Designing a minibinder against a D-alanyl-D-alanine carboxypeptidase family protein

The target is a D-alanyl-D-alanine carboxypeptidase family protein from Eubacteriales.

Target sequence: MYPTITSSFRTAEDQQDILESKYEHYQKIGYSDKKAKAYAEEWVAMPGTSEHELGLCVDIASGDSRVTNQEVWDWLAKNSYKYGFIERYTAEKQDITGIIPEEWHYRYVGEKAAKEMYENGLCLEEYLQKAS

Starting binder: SLEAQMAVLALPAIFRQGPGVIEEARRAMERIRGLLESDEEFADVLRSFLAYMERNGVTLTPEKRALIEERIREAQ

Backbone model:
Amino acid sequence: MYPTITSSFRTAEDQQDILESKYEHYQKIGYSDKKAKAYAEEWVAMPGTSEHELGLCVDIASGDSRVTNQEVWDWLAKNSYKYGFIERYTAEKQDITGIIPEEWHYRYVGEKAAKEMYENGLCLEEYLQKAS
Amino acid sequence: SLEAQMAVLALPAIFRQGPGVIEEARRAMERIRGLLESDEEFADVLRSFLAYMERNGVTLTPEKRALIEERIREAQ
Repeated sequence: MYPTITSSFRTAEDQQDILESKYEHYQKIGYSDKKAKAYAEEWVAMPGTSEHELGLCVDIASGDSRVTNQEVWDWLAKNSYKYGFIERYTAEKQDITGIIPEEWHYRYVGEKAAKEMYENGLCLEEYLQKAS
Repeated sequence: SLEAQMAVLALPAIFRQGPGVIEEARRAMERIRGLLESDEEFADVLRSFLAYMERNGVTLTPEKRALIEERIREAQ
């Protein structure tokens, strides 16, 4: 009825570690150094630049034994954009993002951007290219 | 509710943005208030949010802190 959720929020120091990890990951799967850096920086927001924190990410799961993780994730896929979040790594966009689907992984991008991406079926990489 | 929880999850990202987003912050807090059952619950959520930001080393500008604290006072 009123399921709770658990989430993780990352500090600037954690974001720096994640930035380095994502940079290495994108290089490993074949992205050029320039592209890997650009995607990693958009993913985690550069440490110390608060105006670019649109890249704030959370991992979401059920915090209530009465509700499964999958029930939470299914709701999120249909509703998260209303709150400014996108499902970051979908199966449909795996060939563009380079990451297997992660149903728990949401990124805040703002309500306007989230709605546009949701309505047009865009992942973040596509949205950023279109906006450039 | 799940809706309220998602609205609360956006607060760190909204409040970490630059100083020009005070109206978005107000709207976000009003959205949360509308999804909760009481002013007491709303005040508890905002107090928990402040504690969460402090625990994670995020410094809010005085303007943003005052905005949150004012809403807590109004809800009490």

All structures and changes in binding described here are computational predictions, not experimental observations.

Step 1. The substitution M6Y, in the binder's first helix, is predicted to weaken binding. M6 lies against a hydrophobic patch formed by the target's I60, W75, L76, Y83 and F85. Tyrosine keeps W75 and L76 but exchanges the others for P3 and V72, and binder E3 loses target Y83. A flexible methionine probably fits this patch better than a rigid ring. The starting design remains the incumbent, the best design so far.

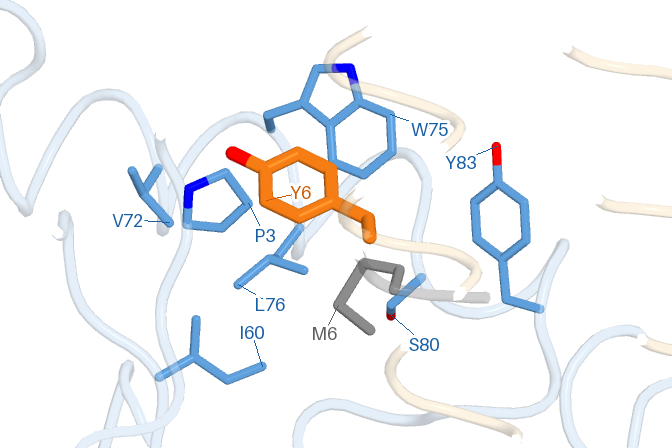
M6Y with the old side chain in gray, the new one in orange and target residues in blue, including I60, W75, L76 and Y83. In every panel, a dashed line is a polar contact in that particular model; the discussion ignores those that don't recur across predictions.

Step 2. F15Y comes out behind in the prediction. Neither ring at this first-helix position makes steady contact with the target, yet binder L9 loses target I5 and binder A10 loses target F85. The added hydroxyl may disturb the binder's own packing, but the contacts do not establish a cause.

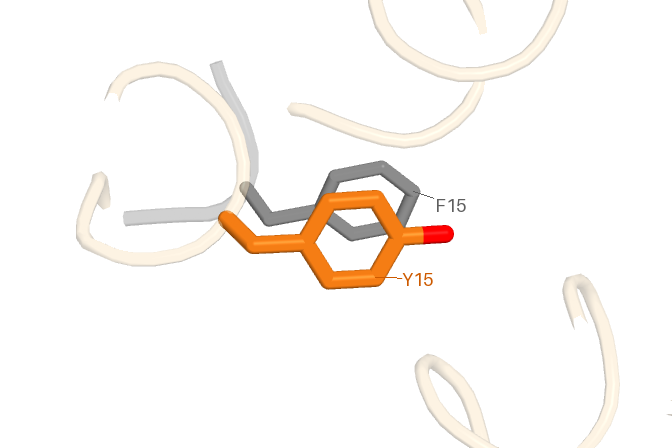
F15Y, with no target residue near enough to be drawn.

Step 3. With E3Q, predicted binding weakens sharply. E3, near the start of the first helix, rests against the target's W75 and Y83, whereas the glutamine variant cannot be placed on the target with confidence. The two side chains are nearly the same shape, which suggests that the negative charge matters, although E3 shows no salt bridge to the target.

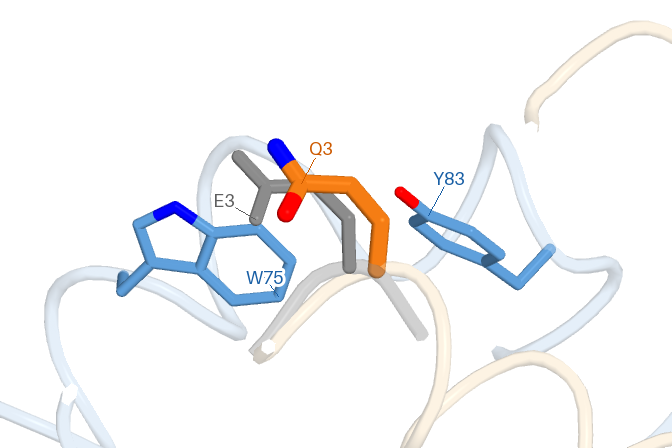
E3Q beside target W75 and Y83.

Step 4. I14M falls far behind the incumbent in the prediction. I14, in the first helix, packs against Y108 on a target strand, and with methionine the model finds no reliable binding arrangement. Both residues are hydrophobic, so the compact, branched shape of isoleucine is probably what suits this spot.

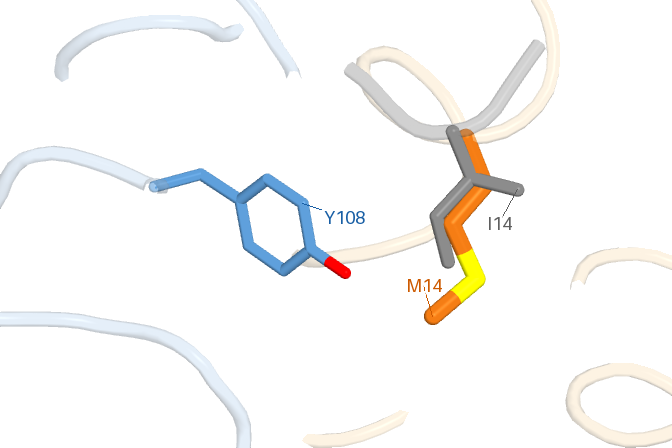
I14M beside target Y108.

Step 5. E3R is predicted to weaken binding greatly. A long, positive side chain replaces the glutamate that lies against target W75 and Y83, and the binder's placement becomes uncertain. Neutralizing and reversing the charge have similar results, supporting a preference for an acid here. One possible reason is that a negative charge stabilizes the amino-terminal end of a helix.

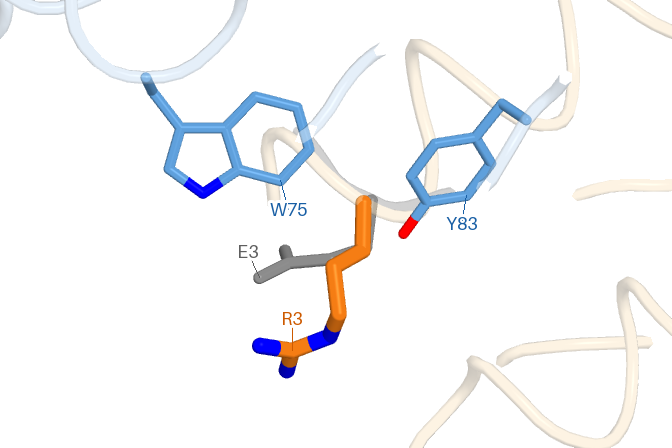
E3R beside target W75 and Y83.

Step 6. R16T leaves predicted binding about the same. R16, late in the first helix, packs against target E53 and forms a salt bridge with it, while the shorter threonine only grazes target E51. The ion pair therefore seems to contribute little, as is common where water competes for the charges. With no clear gain, the incumbent keeps R16.

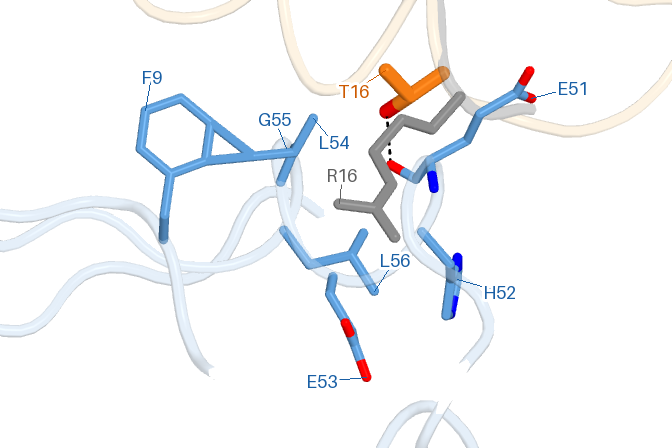
R16T with target residues including E51, E53 and L54.

Step 7. R16Y comes out behind in the prediction. Tyrosine trades the salt bridge to target E53 for packing against target L54. Further along the helix, binder E3 loses target W75 and binder M6 loses target I60. Since threonine gives up the same salt bridge at no evident cost, the likelier problem is that the bulky ring unsettles the helix on the target.

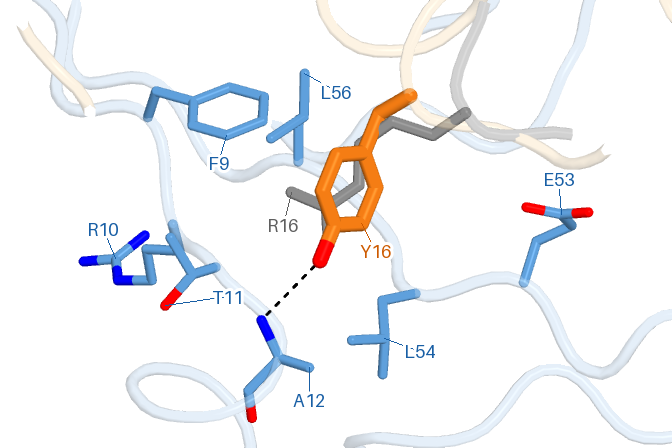
R16Y with target residues including F9, E53, L54 and L56.

Step 8. The substitution Q5K is predicted to weaken binding. Q5, in the first helix, hydrogen-bonds to the backbone of target P3 and I5 and packs against T4 and I5. Lysine merely brushes T4, and binder L9 loses target I60. A glutamine amide can both donate and accept hydrogen bonds, which probably suits this stretch of backbone better than an amine that can only donate.

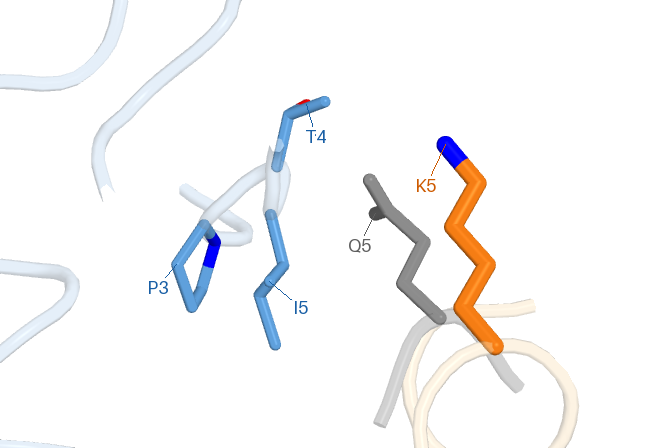
Q5K beside target P3, T4 and I5.

Step 9. A10M also comes out behind in the prediction. A10, in the middle of the first helix, sits against target F85 and Y108. Methionine keeps F85, leaves Y108 and reaches W75, S80 and Y83, and the whole binder shifts. Binder L2 moves from target W75 to V67, binder E3 loses Y83, and binder M6 gives up I60 for P3 and V72. The larger side chain appears to make its new contacts by displacing the helix.

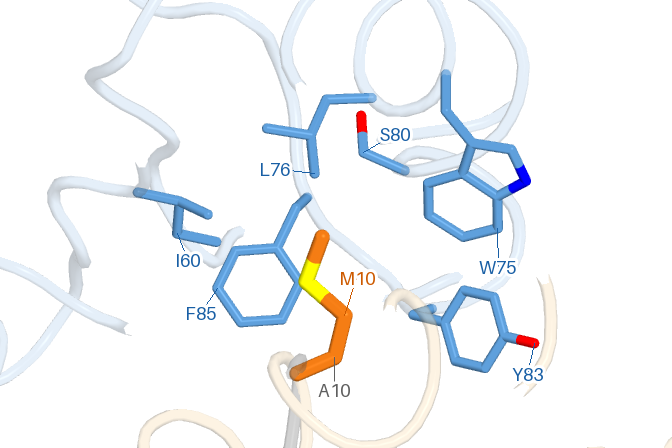
A10M, with the old binder superimposed on the new pose, among target residues including W75, S80, Y83 and F85.

Step 10. Q5L brings a large drop in predicted binding, and no dependable model of the complex emerges. Leucine is close to glutamine in size, but its side chain cannot hydrogen-bond to the backbone of target P3 and I5. Taken with the lysine result, this suggests that the position needs the amide's particular polar contacts.

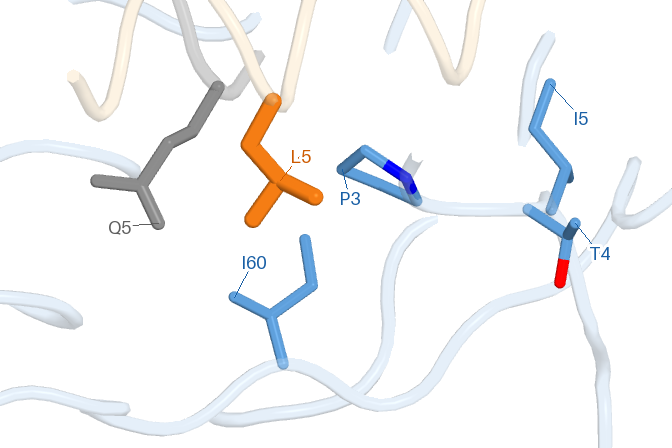
Q5L beside target P3, T4, I5 and I60.

Step 11. M6A is predicted to weaken binding, and the variant's position on the target is uncertain. A methyl group is presumably too short to cover the patch that M6 occupies among target I60, W75, L76, Y83 and F85. With tyrosine also disfavored, the site seems to want a side chain that is both long and adaptable. The starting design is still the incumbent.

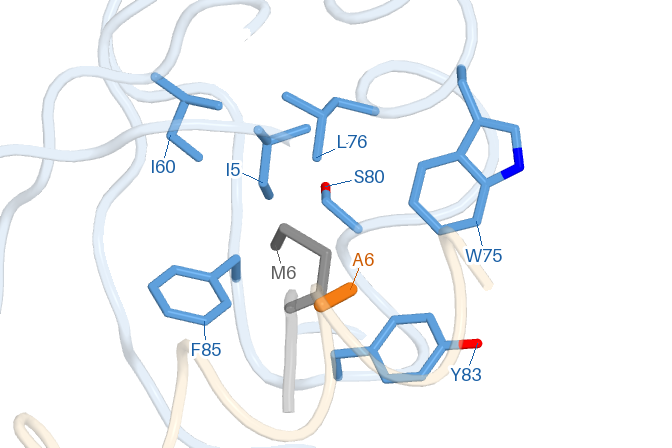
M6A among target residues including I60, W75, L76, Y83 and F85.

Step 12. I22T comes out ahead in the prediction. The position lies in a binder loop, and neither residue has a steady contact with the target. Elsewhere, binder L2 picks up target Y2, and binder L9 exchanges target I5 for F9. A smaller, more polar residue may suit the loop better, though the contacts leave the gain unexplained. The I22T design becomes the incumbent.

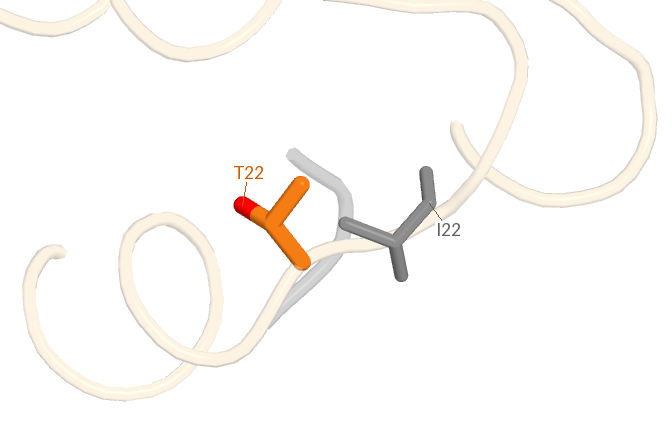
I22T, with no target residue near enough to be drawn.

Step 13. A13V is predicted to weaken binding. In the incumbent, A13 of the first helix packs against target Y108. Valine keeps that contact and adds target L56, but binder L9 loses target F9. A β-branched residue is bulkier than alanine and less favorable in a helix, and either property could outweigh the added contact.

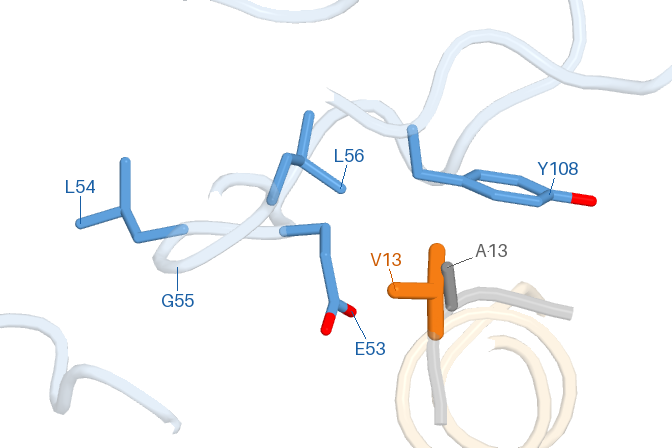
A13V with target residues including G55, L56 and Y108.

Step 14. The substitution S1G is predicted to strengthen binding. Serine and glycine at the binder's amino terminus both make only glancing contact with target Y2, and binder L2 loses its packing against that tyrosine. No new interaction accounts for the gain, although glycine may give the chain end more freedom to settle. S1G joins I22T in the incumbent.

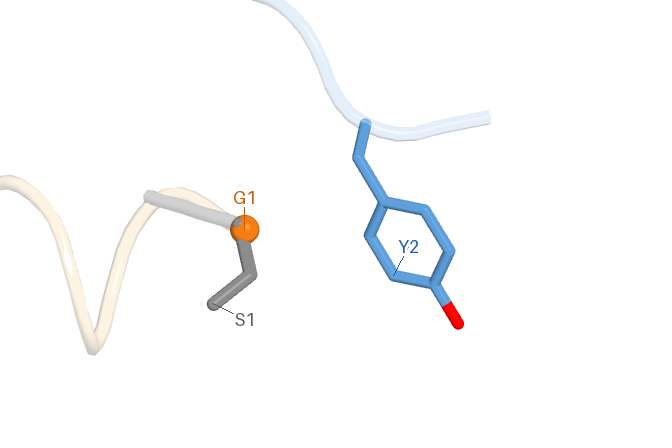
S1G beside target Y2.

Step 15. R31S comes out behind in the prediction. From the binder's second helix, R31 hydrogen-bonds to the backbone of target K82, packs against Y83 and forms a salt bridge with E111. Serine keeps no steady contact with the target. Unlike R16, this arginine appears to matter, perhaps because it combines charge pairing with a backbone hydrogen bond and aromatic packing.

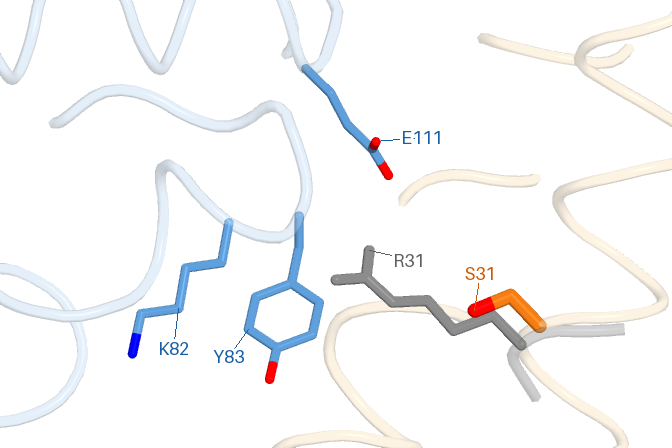
R31S beside target K82, Y83 and E111.

Step 16. With A7D, the design falls far behind in the prediction and has no trustworthy placement on the target. A7, in the first helix, only lightly touches target Y83 in the incumbent. Aspartate probably brings a charge too close to the hydrophobic surface, and it also favors a helix much less than alanine does. Even a lightly contacting position can be restrictive.

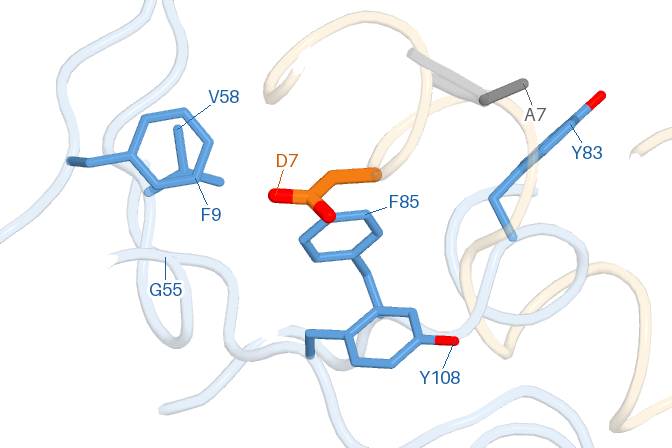
A7D, with the variant superimposed on the earlier design's pose, among target residues including Y83, F85 and Y108.

Step 17. P12A is predicted to strengthen binding. Proline and alanine both pack against target F9, but the surrounding contacts rearrange. Binder A10 moves from target F85 and Y108 to Y83, binder Q17 gains target L56, binder R31 adds packing against E111, and binder R16 loses target L54. Alanine restores the backbone NH that proline lacks, which plausibly lets the first helix adopt a more regular shape. P12A is carried into the incumbent.

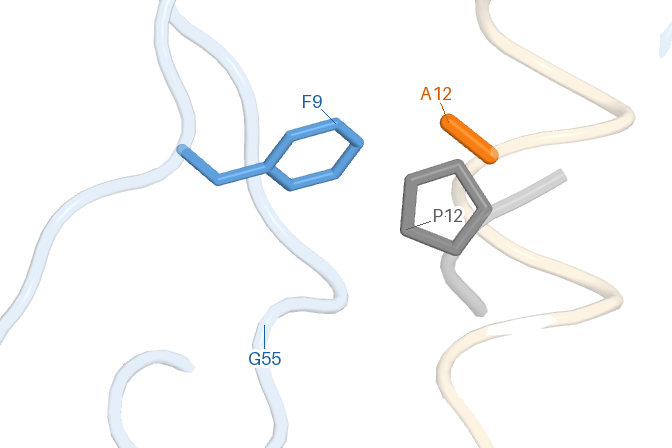
P12A beside target F9 and G55.

Step 18. Y52F makes no clear difference to predicted binding. In the incumbent, Y52 of the third helix hydrogen-bonds to target S7 and packs against F9, and phenylalanine keeps only the packing. Binder L9 gains target I5 and V58 while losing S7, and binder Q5 loses target T4. The hydroxyl seems dispensable, or its loss is offset by the repacking. The incumbent retains Y52.

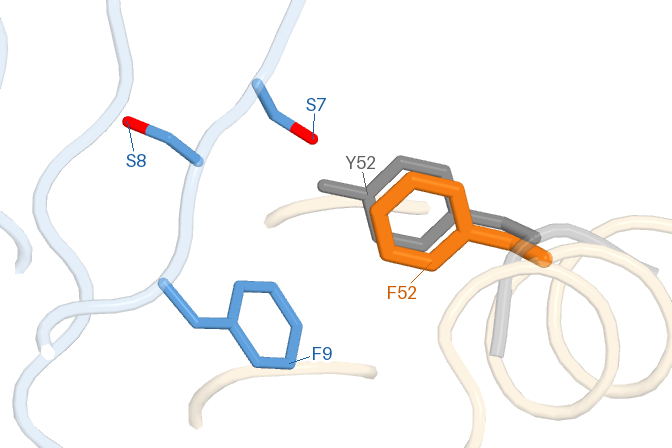
Y52F beside target S7, S8 and F9.

The best design overall carries S1G, P12A and I22T. It comes out far ahead of the starting binder in the prediction, and its interface is modelled with confidence.

Final binder: GLEAQMAVLALAAIFRQGPGVTEEARRAMERIRGLLESDEEFADVLRSFLAYMERNGVTLTPEKRALIEERIREAQ

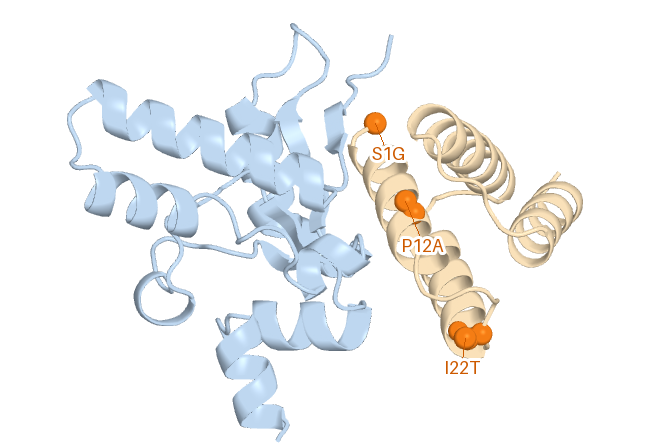
The whole final complex, with the target in pale blue, the binder in pale orange and the side chains that differ from the start as orange spheres.

Against this target, the predictions favor a first helix that fits closely along a hydrophobic surface. Binder M6 supplies a long, flexible side chain to target I60, W75, L76, Y83 and F85, flanked by binder L2 on W75 and binder L9 on S7, I60 and F85. Branched I14 is preferred to methionine against target Y108. Alanine is favored at binder positions 7, 10, 12 and 13.

The favored polar residues are specific: an acid at binder position 3, beside target W75, a glutamine at 5 for the backbone of target P3 and I5, and an arginine at 31 for target E111. An aromatic ring at binder position 52 covers target F9, with or without a hydroxyl, and the salt bridge from position 16 appears optional. Glycine at 1 and threonine at 22 are favored despite having little or no contact with the target.

The predictions argue against removing the charge at binder positions 3 or 31, replacing the amide at 5, shortening the side chain at 6, adding an acid at 7, enlarging 10 or 13, keeping proline at 12, and placing tyrosine at 6, 15 or 16. On this surface, they favor preserving the fit of the helix over adding contacts through bulk.